Designing a minibinder for a TPM domain

A lone tyrosine, the only aromatic residue at the binding site, sits in a loop of the target, a TPM domain-containing protein from unclassified Acidobacteriota. All structures and binding effects here are computational estimates that experiments would have to confirm.

Target sequence: MIQLTCLAITLAALTTSAPPLLAQPRPIIQVAIDVQGVGPAASDAAAKLFGDIRKGLEAASDIQVISRADARRVVRVLVSAAGSVYGASLIVTERYDRETLMVLGIEDDDLAGRMMMLQIVNEHQGFAGTDLAEIGRRIVATLNDGVFAALRSIGKP

Starting binder: SLLEKFKKNIIKWIEEKYKENTDVFPKETKDDFISKIKSAKDLFELHQEFDKVIVFLRRRGAAPFSN

Here is the predicted structure of the unmutated complex.
């Protein structure tokens, strides 16, 4: 079975034309965050969890949160709520961008567009509890200890 | 096979990036990446190893795609 692929396309938000010799350091981890709620009570929980995760990730100087359309890598969270109990599932997906498809030799625009919709799952884990802020902290810790730790280890001198 | 075709294309690209970036891209690192690409068992593993090279180049200040 062909696995889903996910590609990040875009660089850091600061571009180009401006700063003389001093450029803002390019973050090595560019991600989008996608938190969705399931069921009537989860909408507010999803919004809160999104904010907590974003803050937790952006605390690191090597992470940039970017738009979903631009991201090769997406932190995806599905949250459910039953009374005061929350469940959350985390997956991290990656996709191809146009540049990686060119390296692979995929030149047809329609095929490239279809391949950019595929997603590769690199991390998944479940969380449960009554403290949504703690769930958010655990998600951030899981990312930092897992896929982000692996990315950060690449290229150390 | 599709897997072997992609491996060949990625290895060619890695060699090109090595030649373009000898100041930040050590030979032993390039050889290790190529070994990992060759050893990938499926498209999932291949994508993971390819992504690691992209991340490496960006971390070293190199452009993985056209400048």
């Amino acid at each position: 079975m062909i696995q889903l692929t996910c590609l990040a396309i875009t660089l850091a938000a600061l571009t180009t034309s401006a700063p003389p010799l001093l450029a803002q350091p390019r973050p090595i981890i560019q991600v989008a965050i996608d938190v969705q709620g399931v069921g009537p009570a989860a909408s507010d929980a999803a919004a809160k969890l999104f904010g907590d995760i974003r803050k937790g990730l952006e605390a690191a100087s090597d992470i940039q949160v970017i738009s979903r359309a631009d991201a090769r890598r997406v932190v995806r969270v599905l949250v459910s709520a039953a009374g005061s109990v929350y469940g959350a599932s985390l997956i991290v997906t990656e996709r191809y961008d146009r540049e990686t498809l060119m390296v692979l030799g995929i030149e047809d625009d329609d095929l490239a567009g279809r391949m950019m919709m595929l997603q590769i799952v690199n991390e998944h884990q479940g969380f449960a509890g009554t403290d949504l802020a703690e769930i958010g902290r655990r998600i951030v810790a899981t990312l930092n200890d897992g896929v982000f730790a692996a990315l950060r280890s690449i290229g150390k001198p | 096979s599709l897997l072997e075709k992609f491996k060949k294309n990625i290895i060619k690209w890695i060699e090109e990036k090595y030649k373009e970036n000898t100041d930040v891209f050590p030979k032993e690192t390039k050889d290790d990446f190529i070994s990992k690409i060759k050893s990938a068992k499926d498209l999932f593993e291949l994508h993971q190893e390819f992504d690691k090279v992209i991340v490496f180049l960006r971390r070293r200040g190199a452009a993985p795609f056209s400048n």

The 67-residue binder meets the target with its first helix, third helix and tail loop. Each design edits the parent, the best binder so far.

Problem. What follows from histidine 47 to leucine, phenylalanine 50 to leucine and phenylalanine 65 to glutamate?

Solution. Predicted affinity falls sharply, and no reliable pose emerges. In the parent's third helix, His47 hydrogen-bonds to target Glu94, which a leucine side chain cannot do. Both phenylalanines cover target Thr100 and Val103, so nonpolar packing probably suffers too.

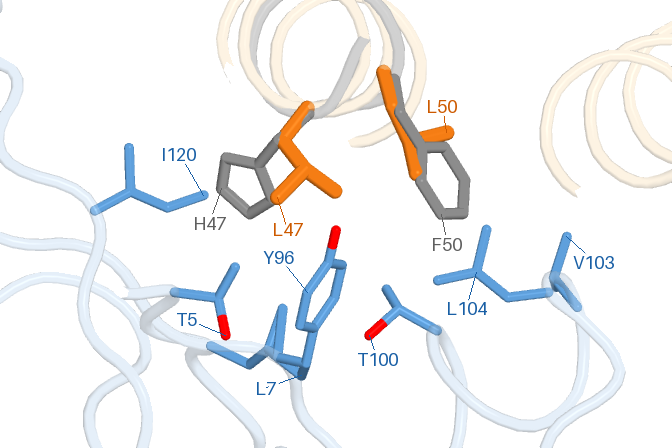
Histidine 47 and phenylalanine 50 to leucine, overlaid on the parent's pose, with old side chains gray, new ones orange and target residues, including Tyr96 and Thr100, blue. Each close-up shows one of several predicted models, with close polar atoms joined by dashes; some don't hold up in repeat predictions, and the text doesn't count them.

Problem. How does the binder fare with asparagine 9 to tyrosine, valine 55 to isoleucine and phenylalanine 56 to glutamine?

Solution. It is predicted to bind far more weakly, in no dependable orientation. First-helix Asn9 hydrogen-bonds to the backbone of target Leu104, where tyrosine may be too bulky. The other edits alter the third helix's nonpolar contact with target Ile154.

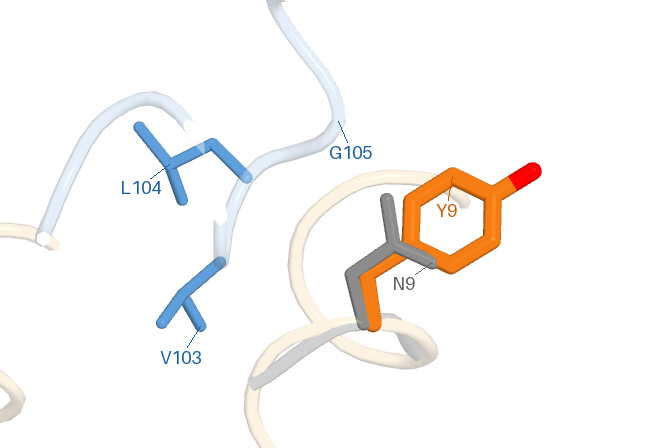
Asparagine 9 to tyrosine, overlaid on the parent's pose near target Val103, Leu104 and Gly105.

Problem. What do lysine 52 to arginine and arginine 58 to leucine do in the third helix?

Solution. The modelled interaction gets much weaker, and its geometry is uncertain. Lys52 rests against target Ile154, while Arg58 lies near target Arg26 and Arg72. Removing that like-charge pairing should reduce repulsion, so the contacts do not explain this result.

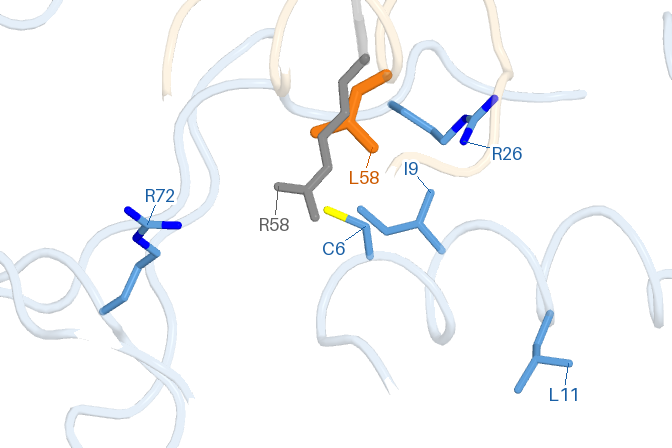
Arginine 58 to leucine near target Arg26 and Arg72.

Problem. What happens with glutamate 20 to lysine and glutamine 48 to lysine?

Solution. Predicted affinity rises, and this design becomes the parent. First-helix position 20 has no lasting target contact either way, and third-helix Lys48 hydrogen-bonds to target Asn122 just as glutamine does. The binder becomes more positive, but the contacts reveal no cause for the gain.

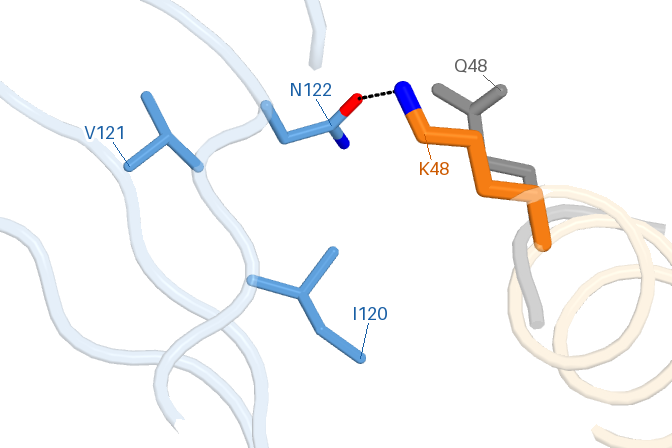
Glutamine 48 to lysine beside target Ile120, Val121 and Asn122.

Problem. What comes of serine 35 to lysine, phenylalanine 44 to valine and alanine 63 to aspartate?

Solution. This design is predicted to bind much more tightly and becomes the parent. Positions 35, in the second helix, and 63, in the tail, make no regular target contact. Val44 keeps the contact with target Ile120.

Nearby, binder Leu43 gains packing against target Met115, and binder His47 adds hydrogen bonds to the target's Arg95 backbone and Tyr96, although binder Phe50 leaves target Leu104. The smaller valine may let the third helix settle closer, but no edit is tested alone.

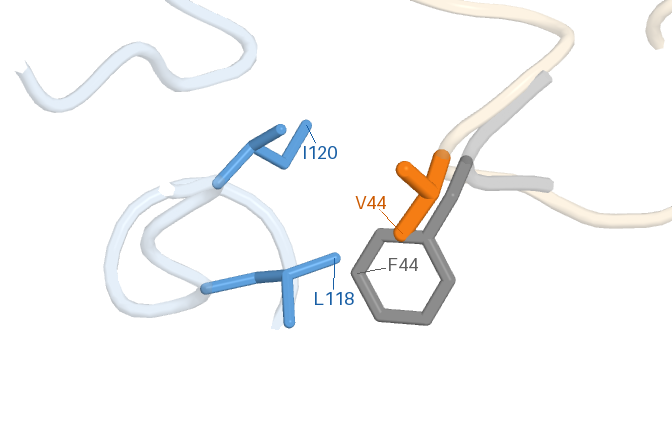
Phenylalanine 44 to valine beside target Leu118 and Ile120.

Problem. What is the effect of isoleucine 54 to histidine, arginine 59 to phenylalanine and phenylalanine 65 to alanine?

Solution. The edits are predicted to diminish binding greatly, leaving no trustworthy pose. Third-helix Arg59 hydrogen-bonds to the backbone of target Arg152 and Ile154, which a phenyl ring cannot do. Ile54's packing on target Arg72 and the tail's aromatic contact are also at stake.

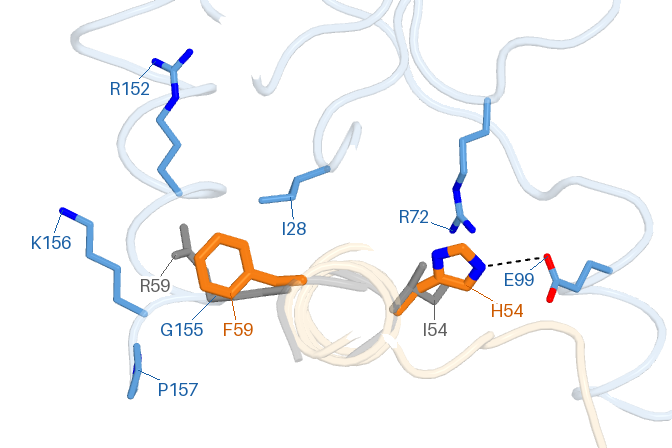
Arginine 59 to phenylalanine and isoleucine 54 to histidine near target Ile28, Arg72 and Arg152.

Problem. How about leucine 43 to arginine, arginine 59 to leucine and phenylalanine 65 to isoleucine?

Solution. Predicted affinity falls steeply, and placement is unreliable. Arginine puts a charge where Leu43 meets nonpolar target Met115. Leu59 cannot supply arginine's hydrogen bonds, and Ile65 may cover less of the target helix than a ring does.

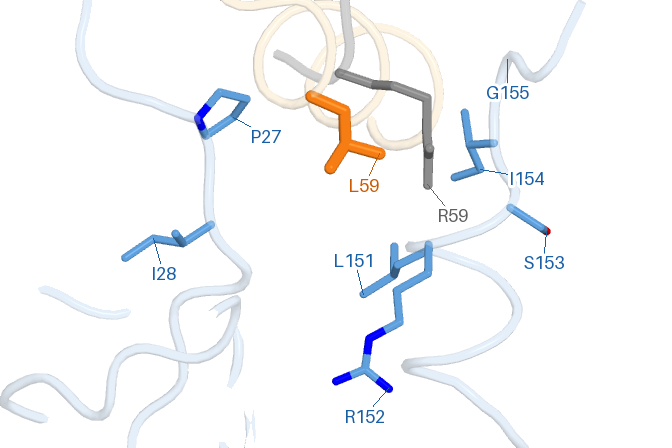
Arginine 59 to leucine near target Ile28, Arg152 and Ile154.

Problem. What results from lysine 5 to phenylalanine, lysine 20 to glutamate and aspartate 63 to alanine?

Solution. The modelled interaction gets far weaker. First-helix Phe5 lies against target Gly105, which lysine only grazes, and binder Phe50 regains target Leu104. However, binder Leu43 loses target Tyr96 and Met115, and binder His47 loses target Arg95. The reversions at 20 and 63 make no lasting contact, so any influence of theirs is probably indirect.

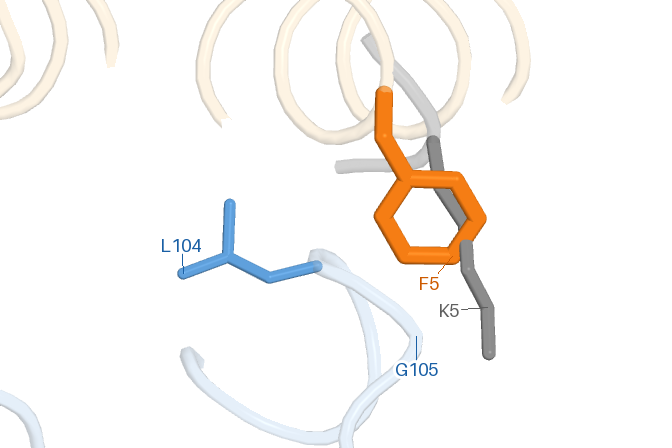
Lysine 5 to phenylalanine beside target Leu104 and Gly105.

Problem. What do histidine 47 to lysine and arginine 58 to glutamine bring?

Solution. Much weaker binding is predicted, with no settled pose. Lysine could pair with target Glu94, but probably cannot reproduce His47's compact fit against target Tyr96 and Ile120. In this parent, Arg58 also packs on target Ile28 and hydrogen-bonds to Gln30, perhaps beyond glutamine's reach.

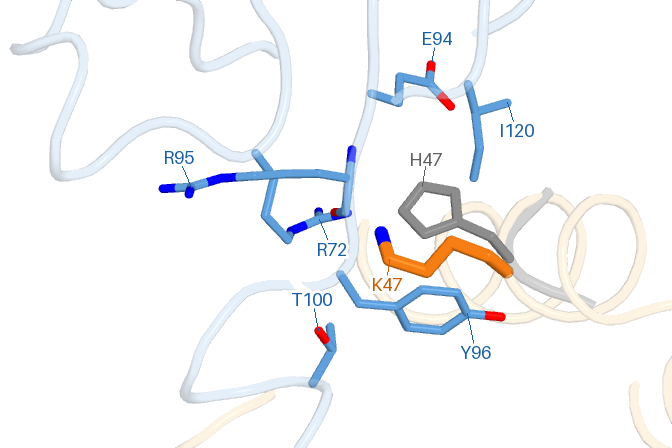
Histidine 47 to lysine, overlaid on the parent's pose among target Glu94, Tyr96 and Ile120.

Problem. Where do leucine 43 to valine and leucine 46 to phenylalanine lead?

Solution. Predicted affinity falls a long way, and the pose is in doubt. Valine is shorter, less suited to a helix, and may miss target Met115. Leu46 only brushes target Tyr96, but a ring there could crowd the third helix.

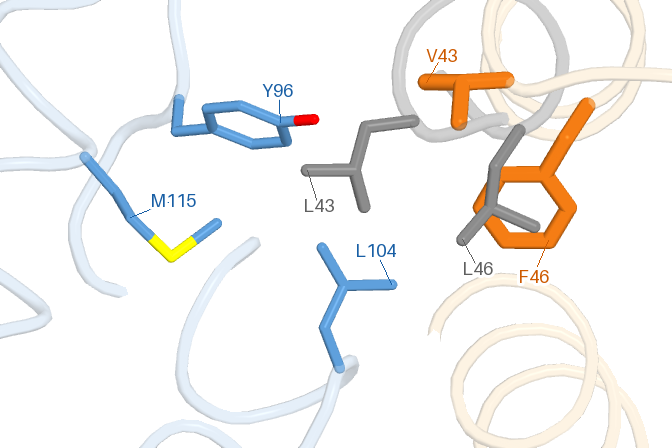
Leucine 43 to valine and leucine 46 to phenylalanine near target Tyr96 and Met115.

Problem. How do leucine 43 to aspartate, valine 55 to tyrosine and phenylalanine 56 to tyrosine perform?

Solution. They are predicted to diminish binding substantially. Asp43 loses target Met115 and the backbone hydrogen bond to Tyr96, while binder His47 loses target Arg95 and Tyr96. Tyr55 trades target Ile154 for Ile28 and Ile29, and Tyr56 picks up Ile154. That new packing apparently cannot offset the losses.

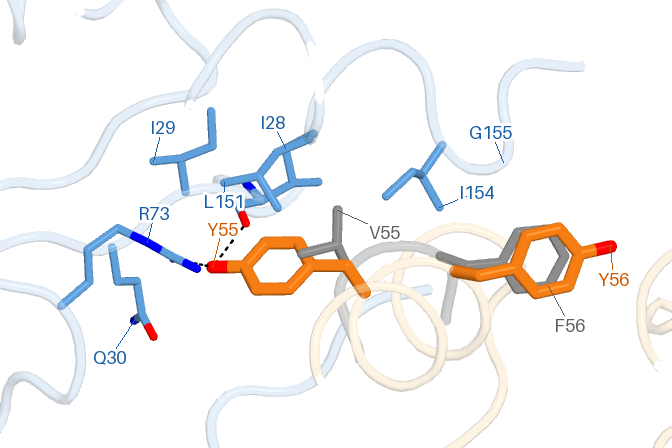
Valine 55 and phenylalanine 56 to tyrosine near target Ile28, Leu151 and Ile154.

Problem. What happens with isoleucine 10 to alanine, leucine 43 to alanine and phenylalanine 50 to methionine?

Solution. The design is predicted to bind far more weakly. Ala10 scarcely reaches target Leu104, and Ala43 loses target Met115 and the bond to Tyr96. Met50 keeps phenylalanine's contacts and adds target Leu104, but binder His47 switches its hydrogen bond from target Glu94 to Arg72. The small alanines plausibly loosen the fit.

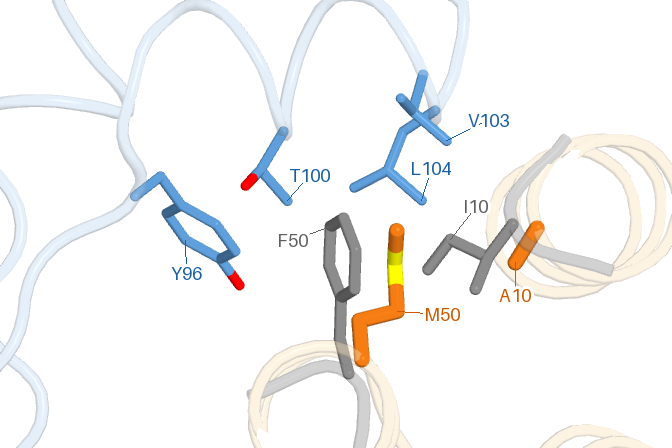
Phenylalanine 50 to methionine and isoleucine 10 to alanine near target Thr100, Val103 and Leu104.

Problem. What is the outcome of leucine 43 to isoleucine with histidine 47 to lysine?

Solution. The modelled interaction gets much weaker, without a credible pose. Both parent residues hydrogen-bond to target Tyr96 through their backbones. Isoleucine's earlier branching or lysine's flexibility could upset that close approach.

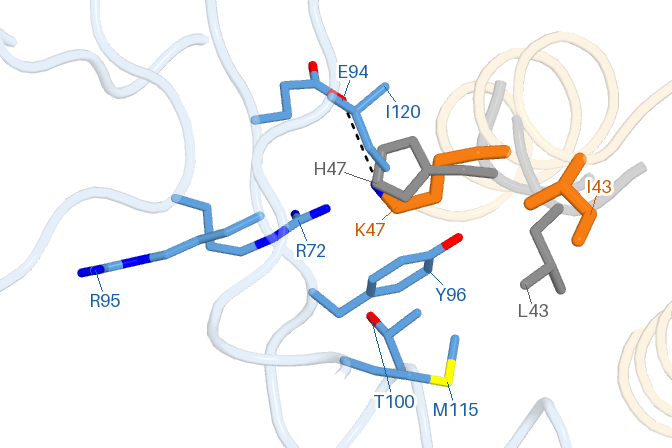
Histidine 47 to lysine and leucine 43 to isoleucine near target Glu94, Tyr96 and Met115.

Problem. What about phenylalanine 50 to leucine and valine 55 to isoleucine?

Solution. Predicted affinity falls heavily, and the binder's position is unclear. Both edits stay nonpolar, which suggests that shape matters. Leu50 offers less surface to target Thr100 and Val103, while Ile55 adds bulk against target Leu151 and Ile154.

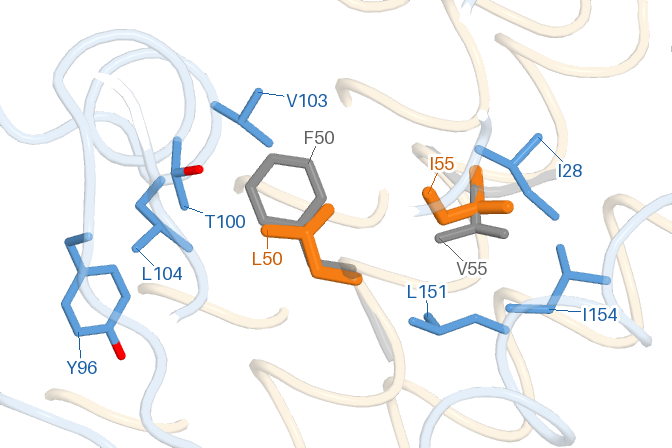
Phenylalanine 50 to leucine and valine 55 to isoleucine near target Val103, Leu151 and Ile154.

Problem. What follows from isoleucine 10 to leucine, leucine 46 to aspartate and phenylalanine 65 to histidine?

Solution. The binder is predicted to bind much more weakly, in a different pose. Leu10 still meets target Leu104, but Asp46 loses the light touch on target Tyr96, and His65 leaves target Glu99, Thr100 and Val103. These more polar side chains may prefer water.

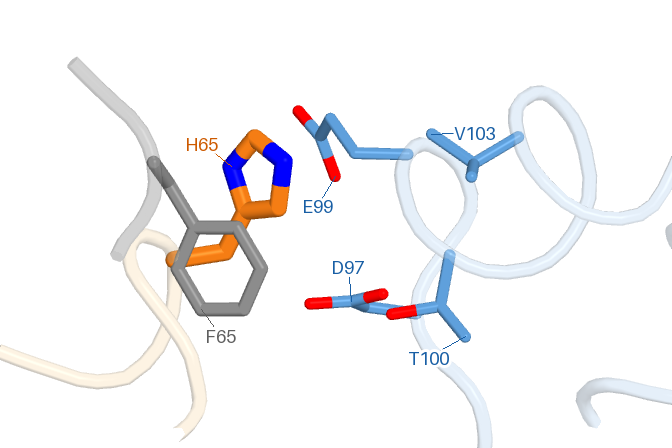
Phenylalanine 65 to histidine near target Glu99, Thr100 and Val103.

Problem. How do lysine 5 to methionine and phenylalanine 65 to leucine compare with the parent?

Solution. A large fall in affinity is predicted, with no convincing pose. Lys5 hardly contacts target Gly105, making the loss of Phe65's flat ring on the target helix the likelier cause, though the edits are not separated.

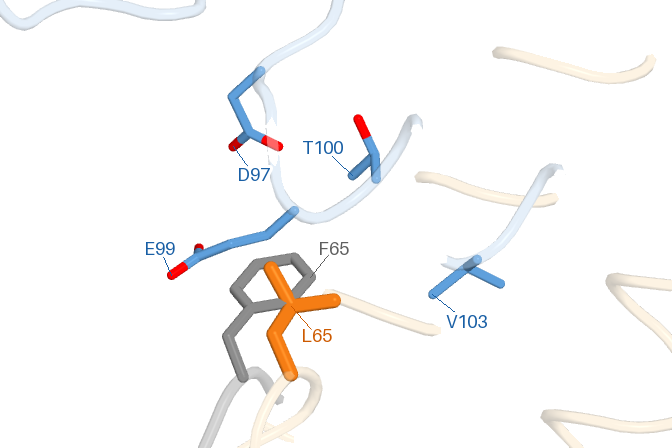
Phenylalanine 65 to leucine near target Glu99, Thr100 and Val103.

Problem. What do phenylalanine 50 to glutamine and arginine 60 to aspartate do?

Solution. They are predicted to diminish binding severely, and the pose is unresolved. Glutamine brings a polar amide to target Thr100 and Val103. Arg60, ending the third helix, hydrogen-bonds to the backbone of target Gly155, a role the short, negative aspartate probably cannot fill.

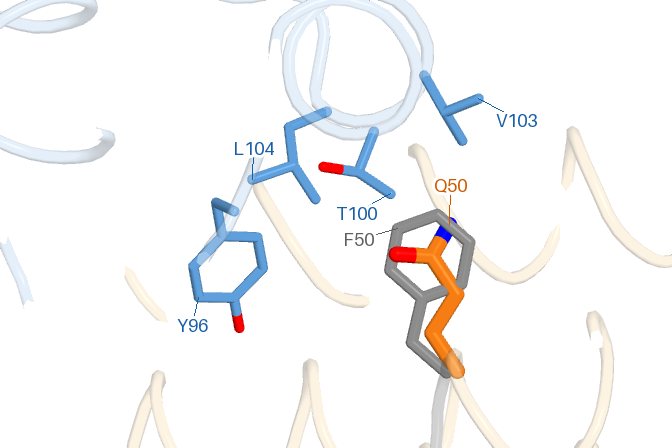
Phenylalanine 50 to glutamine, overlaid on the parent's pose near target Thr100 and Val103.

Problem. What comes of lysine 5 to histidine, phenylalanine 50 to isoleucine and arginine 59 to histidine?

Solution. The modelled interaction gets far weaker, with no reliable placement. Position 5 has little contact to lose, but position 50 gives up its ring. His59 can donate hydrogen bonds, yet is probably too short to span target Ile28, Arg152 and Lys156 as arginine does.

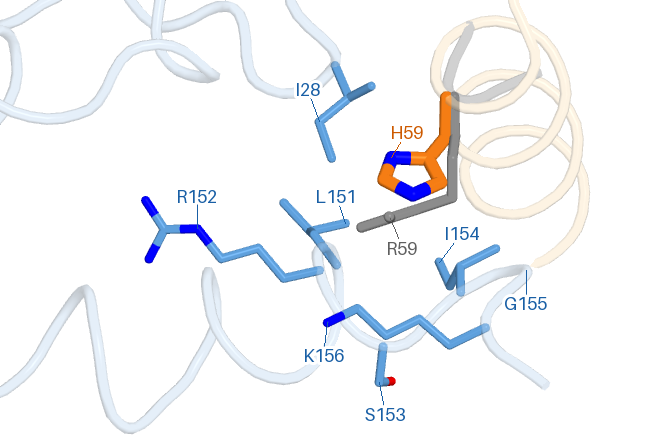
Arginine 59 to histidine near target Ile28, Arg152 and Lys156.

Problem. What is the effect of glycine 61 to tyrosine and phenylalanine 65 to alanine in the tail?

Solution. Predicted affinity falls markedly, and no dependable pose is found. Gly61 has no regular target contact, but its flexibility may help the tail turn. Alanine removes the ring that lies on target Glu99, Thr100 and Val103.

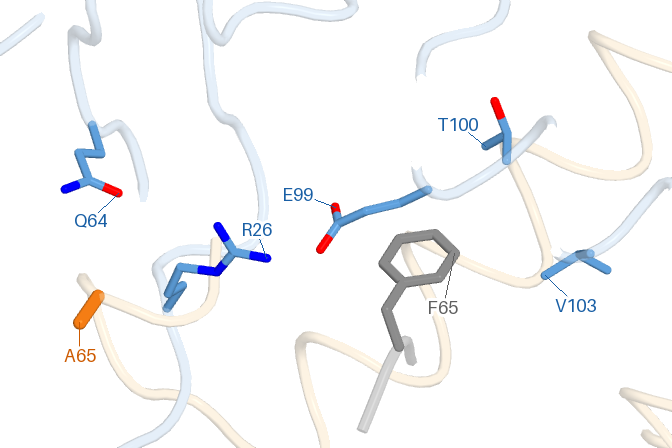
Phenylalanine 65 to alanine, overlaid on the parent's pose near target Glu99, Thr100 and Val103.

The best design overall carries glutamate 20 to lysine, serine 35 to lysine, phenylalanine 44 to valine, glutamine 48 to lysine and alanine 63 to aspartate. It is predicted to bind far more tightly than the starting binder, with a confidently modelled interface.

Final binder: SLLEKFKKNIIKWIEEKYKKNTDVFPKETKDDFIKKIKSAKDLVELHKEFDKVIVFLRRRGADPFSN

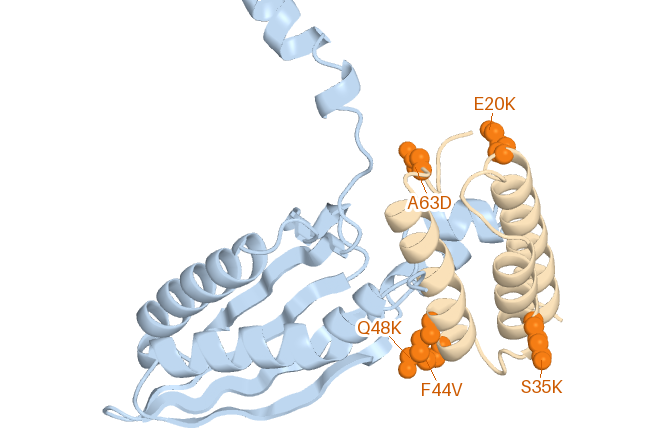
The final complex, with the target pale blue, the binder pale orange and side chains that differ from the start as orange spheres.

Because every design combines edits, preferences at single positions are inferences. The predictions favor a third helix seated close to the target's Tyr96 loop, with binder Leu43 against Met115, a compact Val44 against Ile120 and His47 bonded to Glu94. They also favor binder phenylalanines at 50 and 65 over target Thr100 and Val103, and nonpolar Phe6 and Ile10 around target Leu104, whose backbone bonds to binder Asn9.

Further along, the favored binder keeps Asp51 paired with target Arg72 and Arg73, a small nonpolar Val55 against target Leu151 and Ile154, and long arginines at 58 to 60 reaching target Gln30 and the backbone of Arg152, Ile154 and Gly155. The predictions argue against replacing Leu43 or His47, shrinking or polarizing the rings at 50 and 65, and shortening those arginines, even where a substitution looks conservative.